# Mutating a minibinder against a Streptomyces peptidoglycan binding-like domain-containing protein

Target: MNTYKRFRRTAMATVLAGGAVLGGFTATGAAHASEDTGVVDGSGNTHDDWGDEGTLKKGDEGSTVALWQTVLMADGAYWKDSEGTLQQFTEDDISGEYDSRTASATKYWQMGKGLDQTGKANPDCFSYADDNLGTVNKKGKIVYEGAVDDVTFKRKTVAGYDEQVYYVDYDDSYVPATY

Starting binder: SRERLKEKLRKKLEHFEKNMDDPVDAAGYAFHLSRYKFDPEEKEELREIMEEVLKELGYTEEQIKEVQEKVKEQ

Computed backbone of the complex, before any changes:
């Protein structure tokens, strides 16, 4: 089947996020797994990489929120605005802030997957989403094959981490996905 | 096959109808999620299947037109 694959990269110029301050992103409001690393990570087969991720919810912010918003866009999630109108979650909605749009879109995403419609990106959400991850190439690129669009993440070895760390294209550069 | 695709779309729409207040919104979302990975010829077949499913599920002609407009804009 022929599909139009869309590969987007937000251009960056002034953002220093790739410059190594993993602790510069606040893991606000997210419950850390008891032994977690503070990042989205994985190794080997990508289809189980996101099985132990924490929960994101309204009020959270940071690059892992942007990663989740990228999933929402790629999977074609709708969200309901204050007038009751359904809107498509788009690239412009990838803000790194888990706002009411993100919560609404997560609820519609969950509906589409047959999950409980909580509006929170919990471990079940991440575990269902990782089934859409392709393979990691030699440069660490990995395609998320969404329902309406394909998007690119990276999975790279980073000193101090036992597993490879996922990177999301956020604020004009690929940055580690931190809680 | 066409028959398998039609049955999958019917089941998805029925699920969304149980979980959404407005049947036009439910249909629009179900078909929005289905259409993006097809070439132009297959997209036309999907559109025809959508119309068949909506008629079989009791949507009015006005509702069907409204769904078609929502999907067209996306």
């Amino acid at each position: 089947m022929n599909t139009y694959k869309r590969f987007r990269r937000t251009a960056m110029a002034t953002v220093l996020a790739g410059g190594a301050v993993l602790g510069g992103f606040t893991a606000t409001g997210a419950a850390h797994a008891s032994e977690d690393t503070g990042v989205v990570d994985g190794s080997g087969n990508t289809h189980d990489d996101w099985g132990d991720e924490g929960t994101l919810k309204k009020g959270d912010e940071g690059s892992t929120v942007a990663l989740w918003q990228t999933v929402l866009m790629a999977d074609g999630a709708y969200w309901k605005d204050s007038e009751g109108t359904l809107q498509q979650f788009t690239e412009d909605d990838i803000s790194g802030e888990y706002d009411s749009r993100t919560a609404s879109a997560t609820k519609y995403w969950q509906m589409g997957k047959g999950l409980d419609q909580t509006g929170k990106a919990n471990p079940d959400c991440f575990s269902y989403a990782d089934d859409n991850l392709g393979t990691v190439n030699k440069k660490g690129k990995i395609v998320y094959e969404g329902a309406v669009d394909d998007v690119t993440f990276k999975r790279k070895t980073v000193a101090g981490y036992d597993e490879q760390v996922y990177y999301v294209d956020y604020d004009d550069s690929y940055v580690p996905a931190t809680y | 096959s066409r028959e398998r695709l039609k049955e999958k779309l019917r089941k998805k729409l029925e699920h969304f109808e149980k979980n959404m207040d407005d049947p036009v919104d439910a249909a629009g979302y179900a078909f929005h999620l289905s259409r993006y990975k097809f070439d132009p010829e297959e997209k036309e077949e999907l559109r025809e299947i959508m119309e068949e499913v909506l008629k079989e599920l009791g949507y009015t002609e006005e509702q069907i037109k409204e769904v078609q407009e929502k999907v067209k804009e996306q």

All structures and outcomes here are computed, not measured, and real binding may differ.

## Helix 1 and the loop after helix 2

Does K8E improve or worsen predicted binding? The binder's K8, in helix 1, has no lasting contact with the target.

Prediction: It improves it. E8 makes no lasting contact either, so the interface offers no explanation. This mutant becomes the template, the best design so far, on which new mutants are built and against which they are judged.

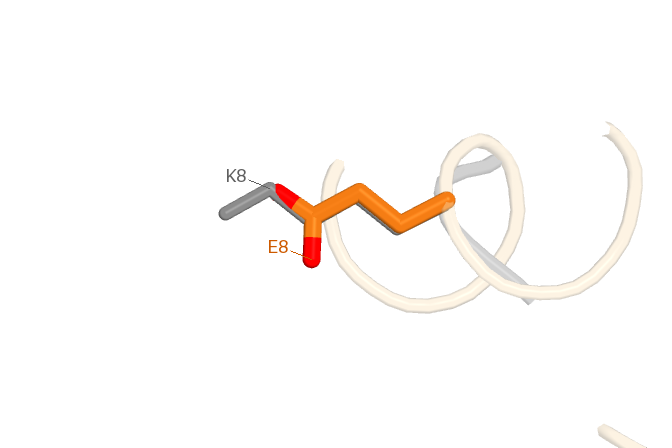
K8E, with the old side chain gray and the new one orange; target residues, blue in these close-ups, are too distant to appear. The close-ups each come from a single predicted structure, whose polar contacts are dashed; only those that persist from model to model count as bonds in the text.

Is the Y36E mutant expected to bind better than the template? Loop residue Y36 grazes the target's A147 and V148.

Prediction: No, it is a poorer binder, and the template stays. E36 grazes only A147. A negative charge may be unwelcome near the target's D149 and D150.

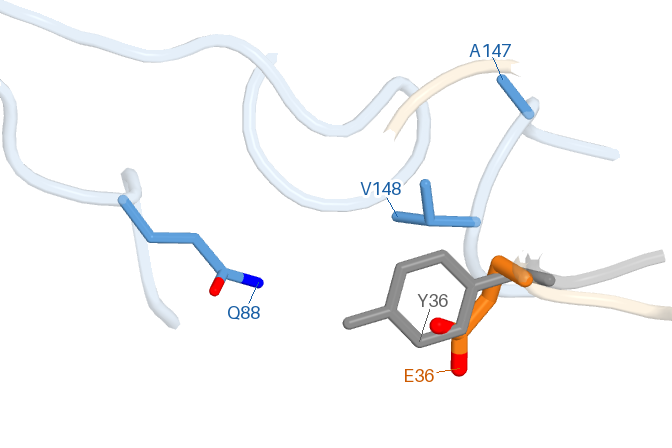
Y36E beside target Q88, A147 and V148.

Is modelled binding preserved with R2Y, Y36G and V71M? Of the old residues, only Y36 reaches the target; R2 lies in helix 1 and V71 in helix 4.

Prediction: Preserved and greatly improved, so all three carry forward. G36 still brushes A147 and V148, while Y2 and M71 form no lasting contacts. Glycine might let the loop settle more easily, but no single mutation can take the credit.

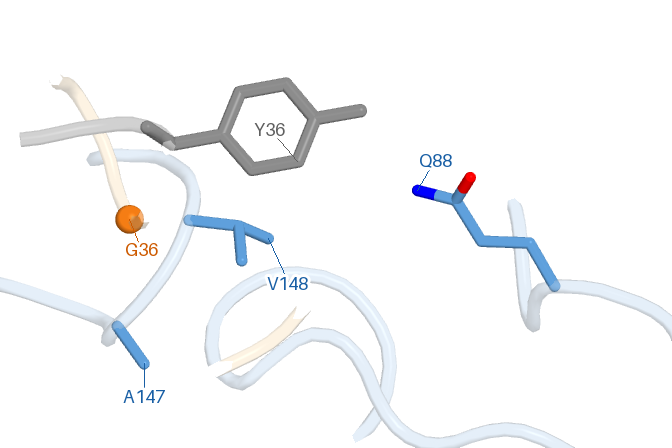
Y36G beside target Q88, A147 and V148.

## The face that meets target M111, Y108 and Y78

How does predicted affinity change with H15F, D25F and Y29R? H15, in helix 1, hydrogen-bonds to the target's M111 backbone. In helix 2, D25 rests against target L86, and Y29 lies against Y78 and Y108, hydrogen-bonding to the latter's backbone.

Prediction: It falls sharply, and the template stays. The mutant cannot be placed reliably. Phenylalanine cannot supply H15's hydrogen bond, and arginine gives up Y29's aromatic ring; either could matter, as could D25F.

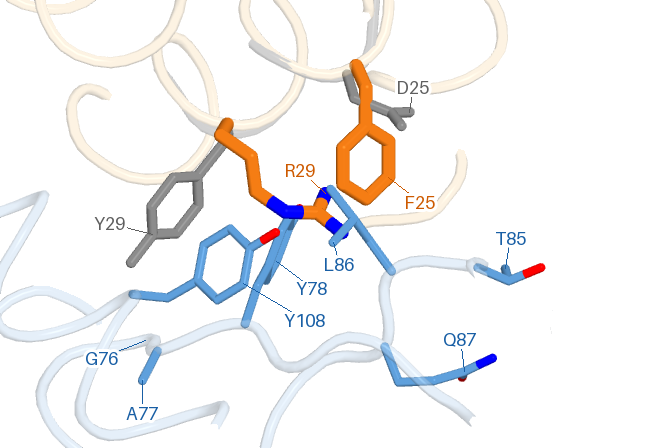
Y29R and D25F, overlaid on the template's pose, near target Y78, L86 and Y108.

Do N19Y, G28L and Q74D improve or worsen predicted binding? N19, in helix 1, contacts target M111 and hydrogen-bonds to Q117. G28, in helix 2, skims target Y78, to which the terminal Q74 hydrogen-bonds.

Prediction: They improve it, giving a new template. Y19 lies against M111 and Q117, L28 skims Y78, and D74 lightly touches Y78 and Q88. The binder's M20 gains contact with L86, and its H32 with V148, while H32 loses a hydrogen bond to the G76 backbone. Broader packing may outweigh the lost hydrogen bonds, though the mutations' shares are unknown.

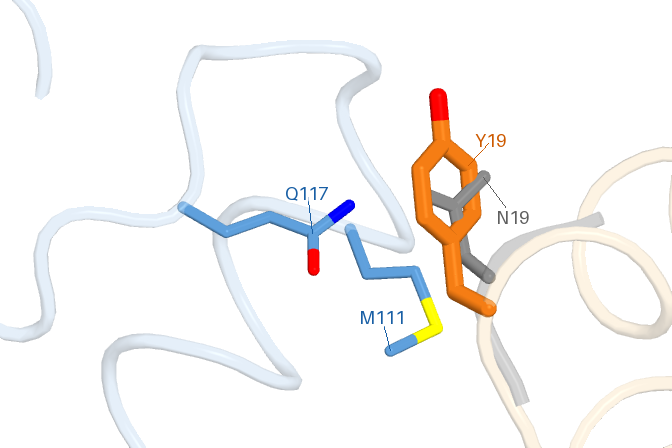
N19Y beside target M111 and Q117.

Is the F16V, Y19F, K37E mutant expected to bind better than the template? F16, in helix 1, covers target M111 and G112, and Y19 meets M111 and Q117. Loop residue K37 forms a salt bridge with D150, hydrogen-bonds to the G146 backbone, and contacts V148 and D149.

Prediction: No, it is far poorer and is dropped. No dependable binding arrangement emerges. Charge reversal beside two target aspartates is a likely cause, although shrinking F16 or removing Y19's hydroxyl could contribute.

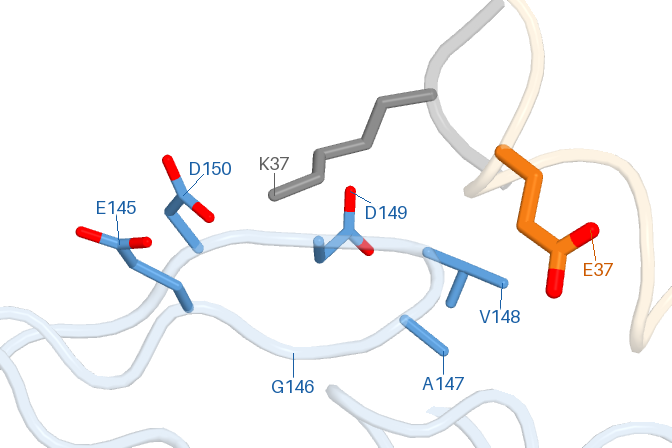
K37E, overlaid on the template's pose, near target G146, V148, D149 and D150.

## The end of helix 2 and its adjoining loop

Is modelled binding preserved with L33F? L33, in helix 2, sits against the target's G76.

Prediction: No, it is greatly reduced, and L33 stays. The binder adopts a different pose, with F33 against target V39, V158, Y161, V165 and P176. The space over G76 probably suits leucine but is too tight for a ring.

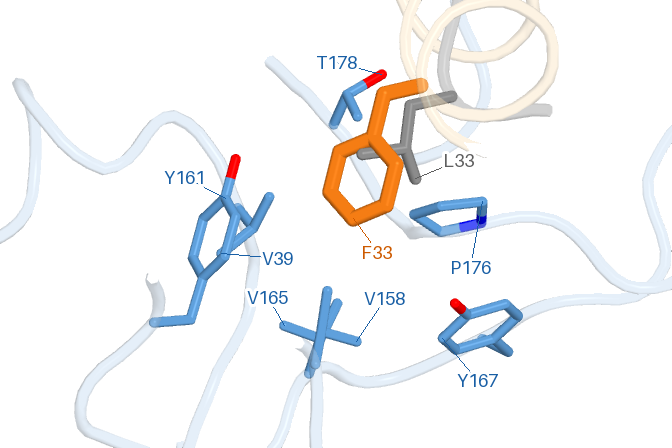
L33F, with the template overlaid on the new pose, near target V39, V158, Y161, V165 and P176.

How does predicted affinity change with K37N alone? K37 links the binder to the target loop running from G146 to D150.

Prediction: It drops steeply, so K37 is kept. The mutant's position on the target is uncertain. Short, neutral asparagine cannot form the D150 salt bridge. Together with the K37E mutant, this suggests a need for lysine's reach and positive charge.

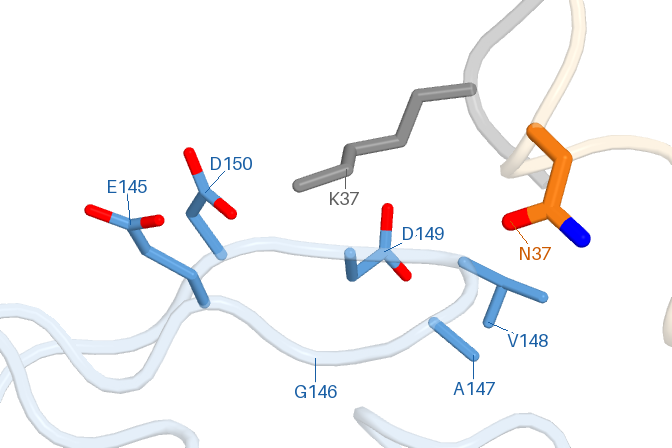
K37N, overlaid on the template's pose, near target G146, V148, D149 and D150.

Does R35K improve or worsen predicted binding? R35, in helix 2, makes glancing contact with target V148.

Prediction: Neither; it looks neutral, and the template keeps R35. K35 touches V148 just as lightly, so either long, positive side chain seems to serve.

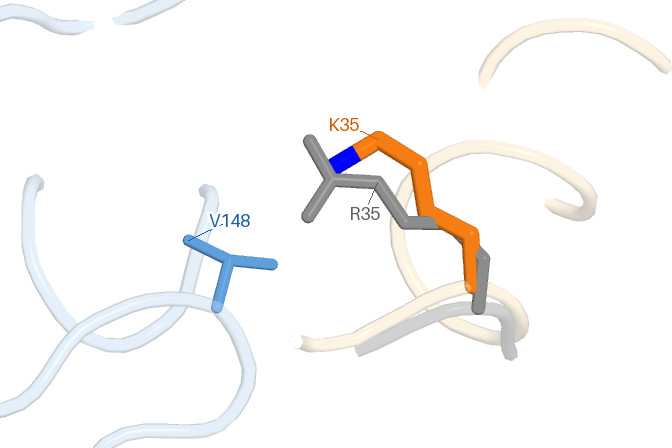
R35K beside target V148.

## The central helices and the chain ends

Is the M20E, D25E, L28R mutant expected to bind better than the template? Loop residue M20 nestles against target L86, Y108 and M111. D25 also meets L86, and L28 skims Y78.

Prediction: No, it is much poorer and is set aside. It finds no well-defined placement. Putting a charge into M20's hydrophobic surroundings is plausibly costly, but that mutation is not tested alone.

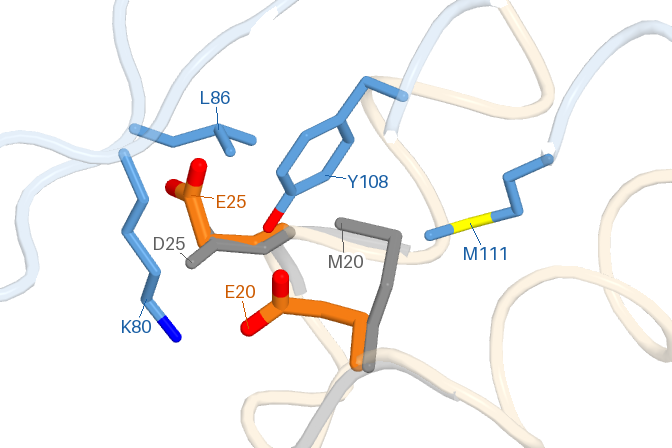
M20E and D25E, overlaid on the template's pose, near target K80, L86, Y108 and M111.

Is modelled binding preserved with Y19V, Y29F and D74Q? Y19 meets target M111 and Q117. Y29 contacts A77, Y78 and Y108 and hydrogen-bonds to the Y108 backbone, while D74 brushes Y78 and Q88.

Prediction: No, it is severely reduced, and the template stands. The complex is too uncertain to read contacts from. Q74 appears in earlier templates, so suspicion falls more on the smaller V19 and the hydroxyl missing from F29.

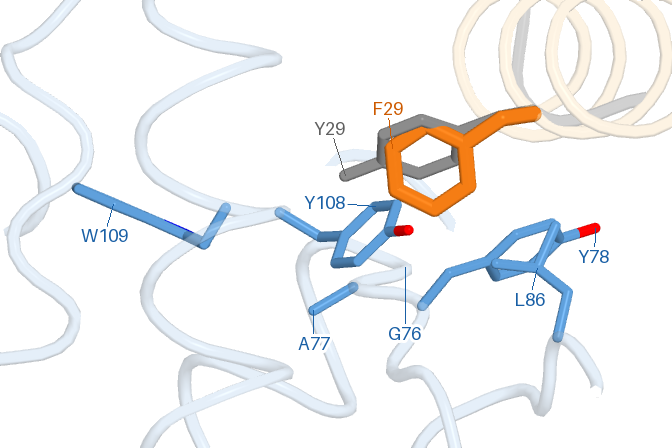
Y29F, overlaid on the template's pose, near target A77, Y78 and Y108.

How does predicted affinity change with S1M? The binder's first residue has no persistent target contact.

Prediction: It holds about steady, and S1 is retained. M1 also stays clear of the target, which probably explains the indifference.

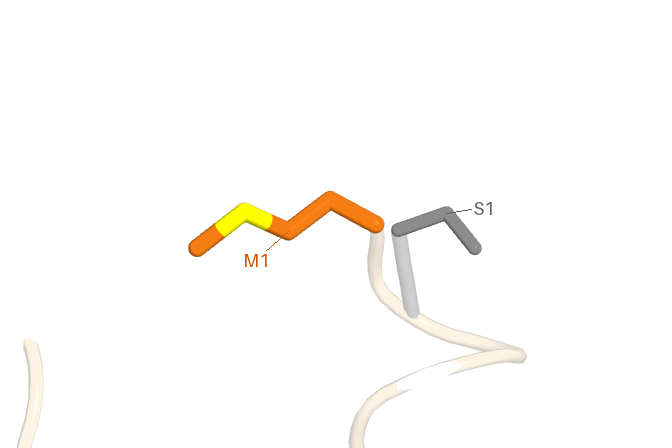
S1M, with no target residue near enough to draw.

Do F16R, G36K and D74N improve or worsen predicted binding? F16 covers target M111 and G112. G36 lightly touches A147 and V148, as D74 does Y78 and Q88.

Prediction: They worsen it greatly and are not kept. No trustworthy pose results. Arginine may be a poor substitute for a nonpolar ring over M111, though the other mutations could share the blame.

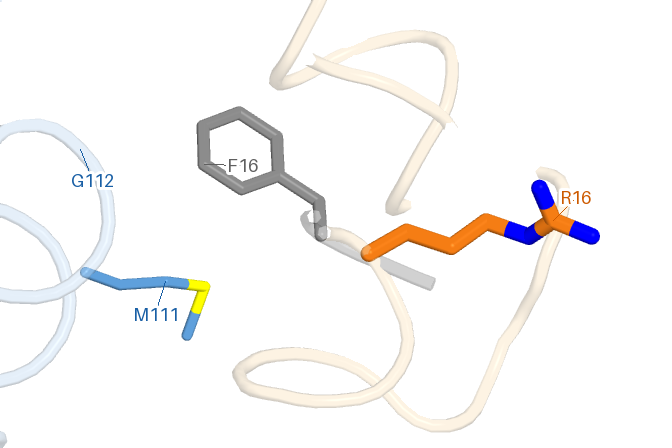
F16R, overlaid on the template's pose, near target M111 and G112.

Is the L28T, H32F, G36K mutant expected to bind better than the template? H32, in helix 2, lies against target G76, Y78 and V148, while L28 and G36 make only light contacts.

Prediction: No, it is far poorer, and the template stays. Its placement is unreliable. Phenylalanine may fit badly where the smaller, polar histidine sits. However, G36K also occurs in the previous mutant and could hurt both.

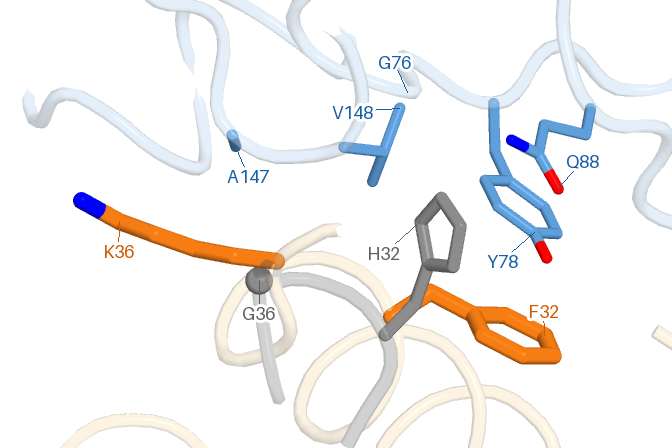
H32F and G36K near target G76, Y78, Q88, A147 and V148.

Is modelled binding preserved with H15Y, L33Y and D74P? H15 hydrogen-bonds to the target's M111 backbone, L33 sits against G76, and D74 brushes Y78 and Q88.

Prediction: No, it is greatly reduced, and the template is unchanged. No arrangement is convincing. L33Y echoes L33F, suggesting again that a ring crowds G76, though H15Y and D74P may add to the loss.

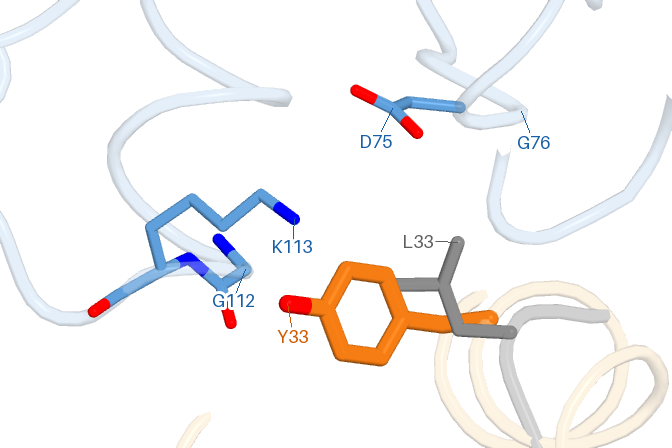
L33Y, overlaid on the template's pose, near target D75, G76, G112 and K113.

## The interface as a whole

The best design carries R2Y, K8E, N19Y, G28L, Y36G, V71M and Q74D. It is predicted to bind far better than the starting binder, with a confidently modelled interface.

Final binder: SYERLKEELRKKLEHFEKYMDDPVDAALYAFHLSRGKFDPEEKEELREIMEEVLKELGYTEEQIKEVQEKMKED

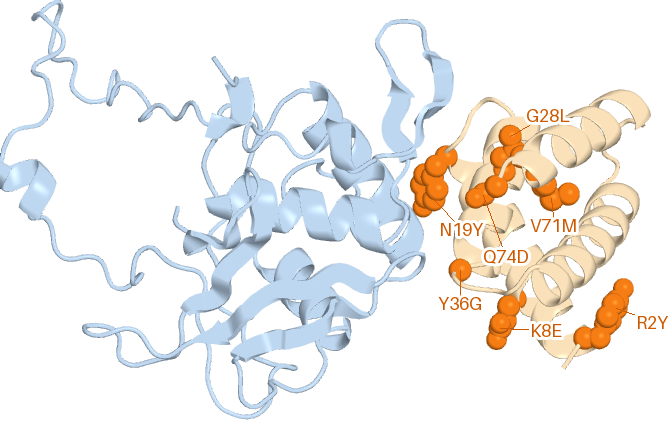
The final complex, with the target pale blue, the binder pale orange and the mutated side chains as orange spheres.

The predictions favor a binder that covers the target's L86, Y108 and M111 with bulky, largely nonpolar side chains: F16, Y19, M20 and Y29. H15 and Y29 supply hydrogen bonds to the target backbone, D25 rests on L86, and H32 spans G76, Y78 and V148. Mutations at these positions come only in groups, so their individual requirements remain tentative.

The clearest predicted preferences are leucine at binder position 33, against target G76, and lysine at 37, paired with target D150. Glycine at 36 belongs to the best design, while positions 1 and 35 tolerate the substitutions tried. The predictions argue against aromatic rings at 33, a short neutral or acidic residue at 37, glutamate at 36 and, less certainly, charged residues at 16, 20 and 29.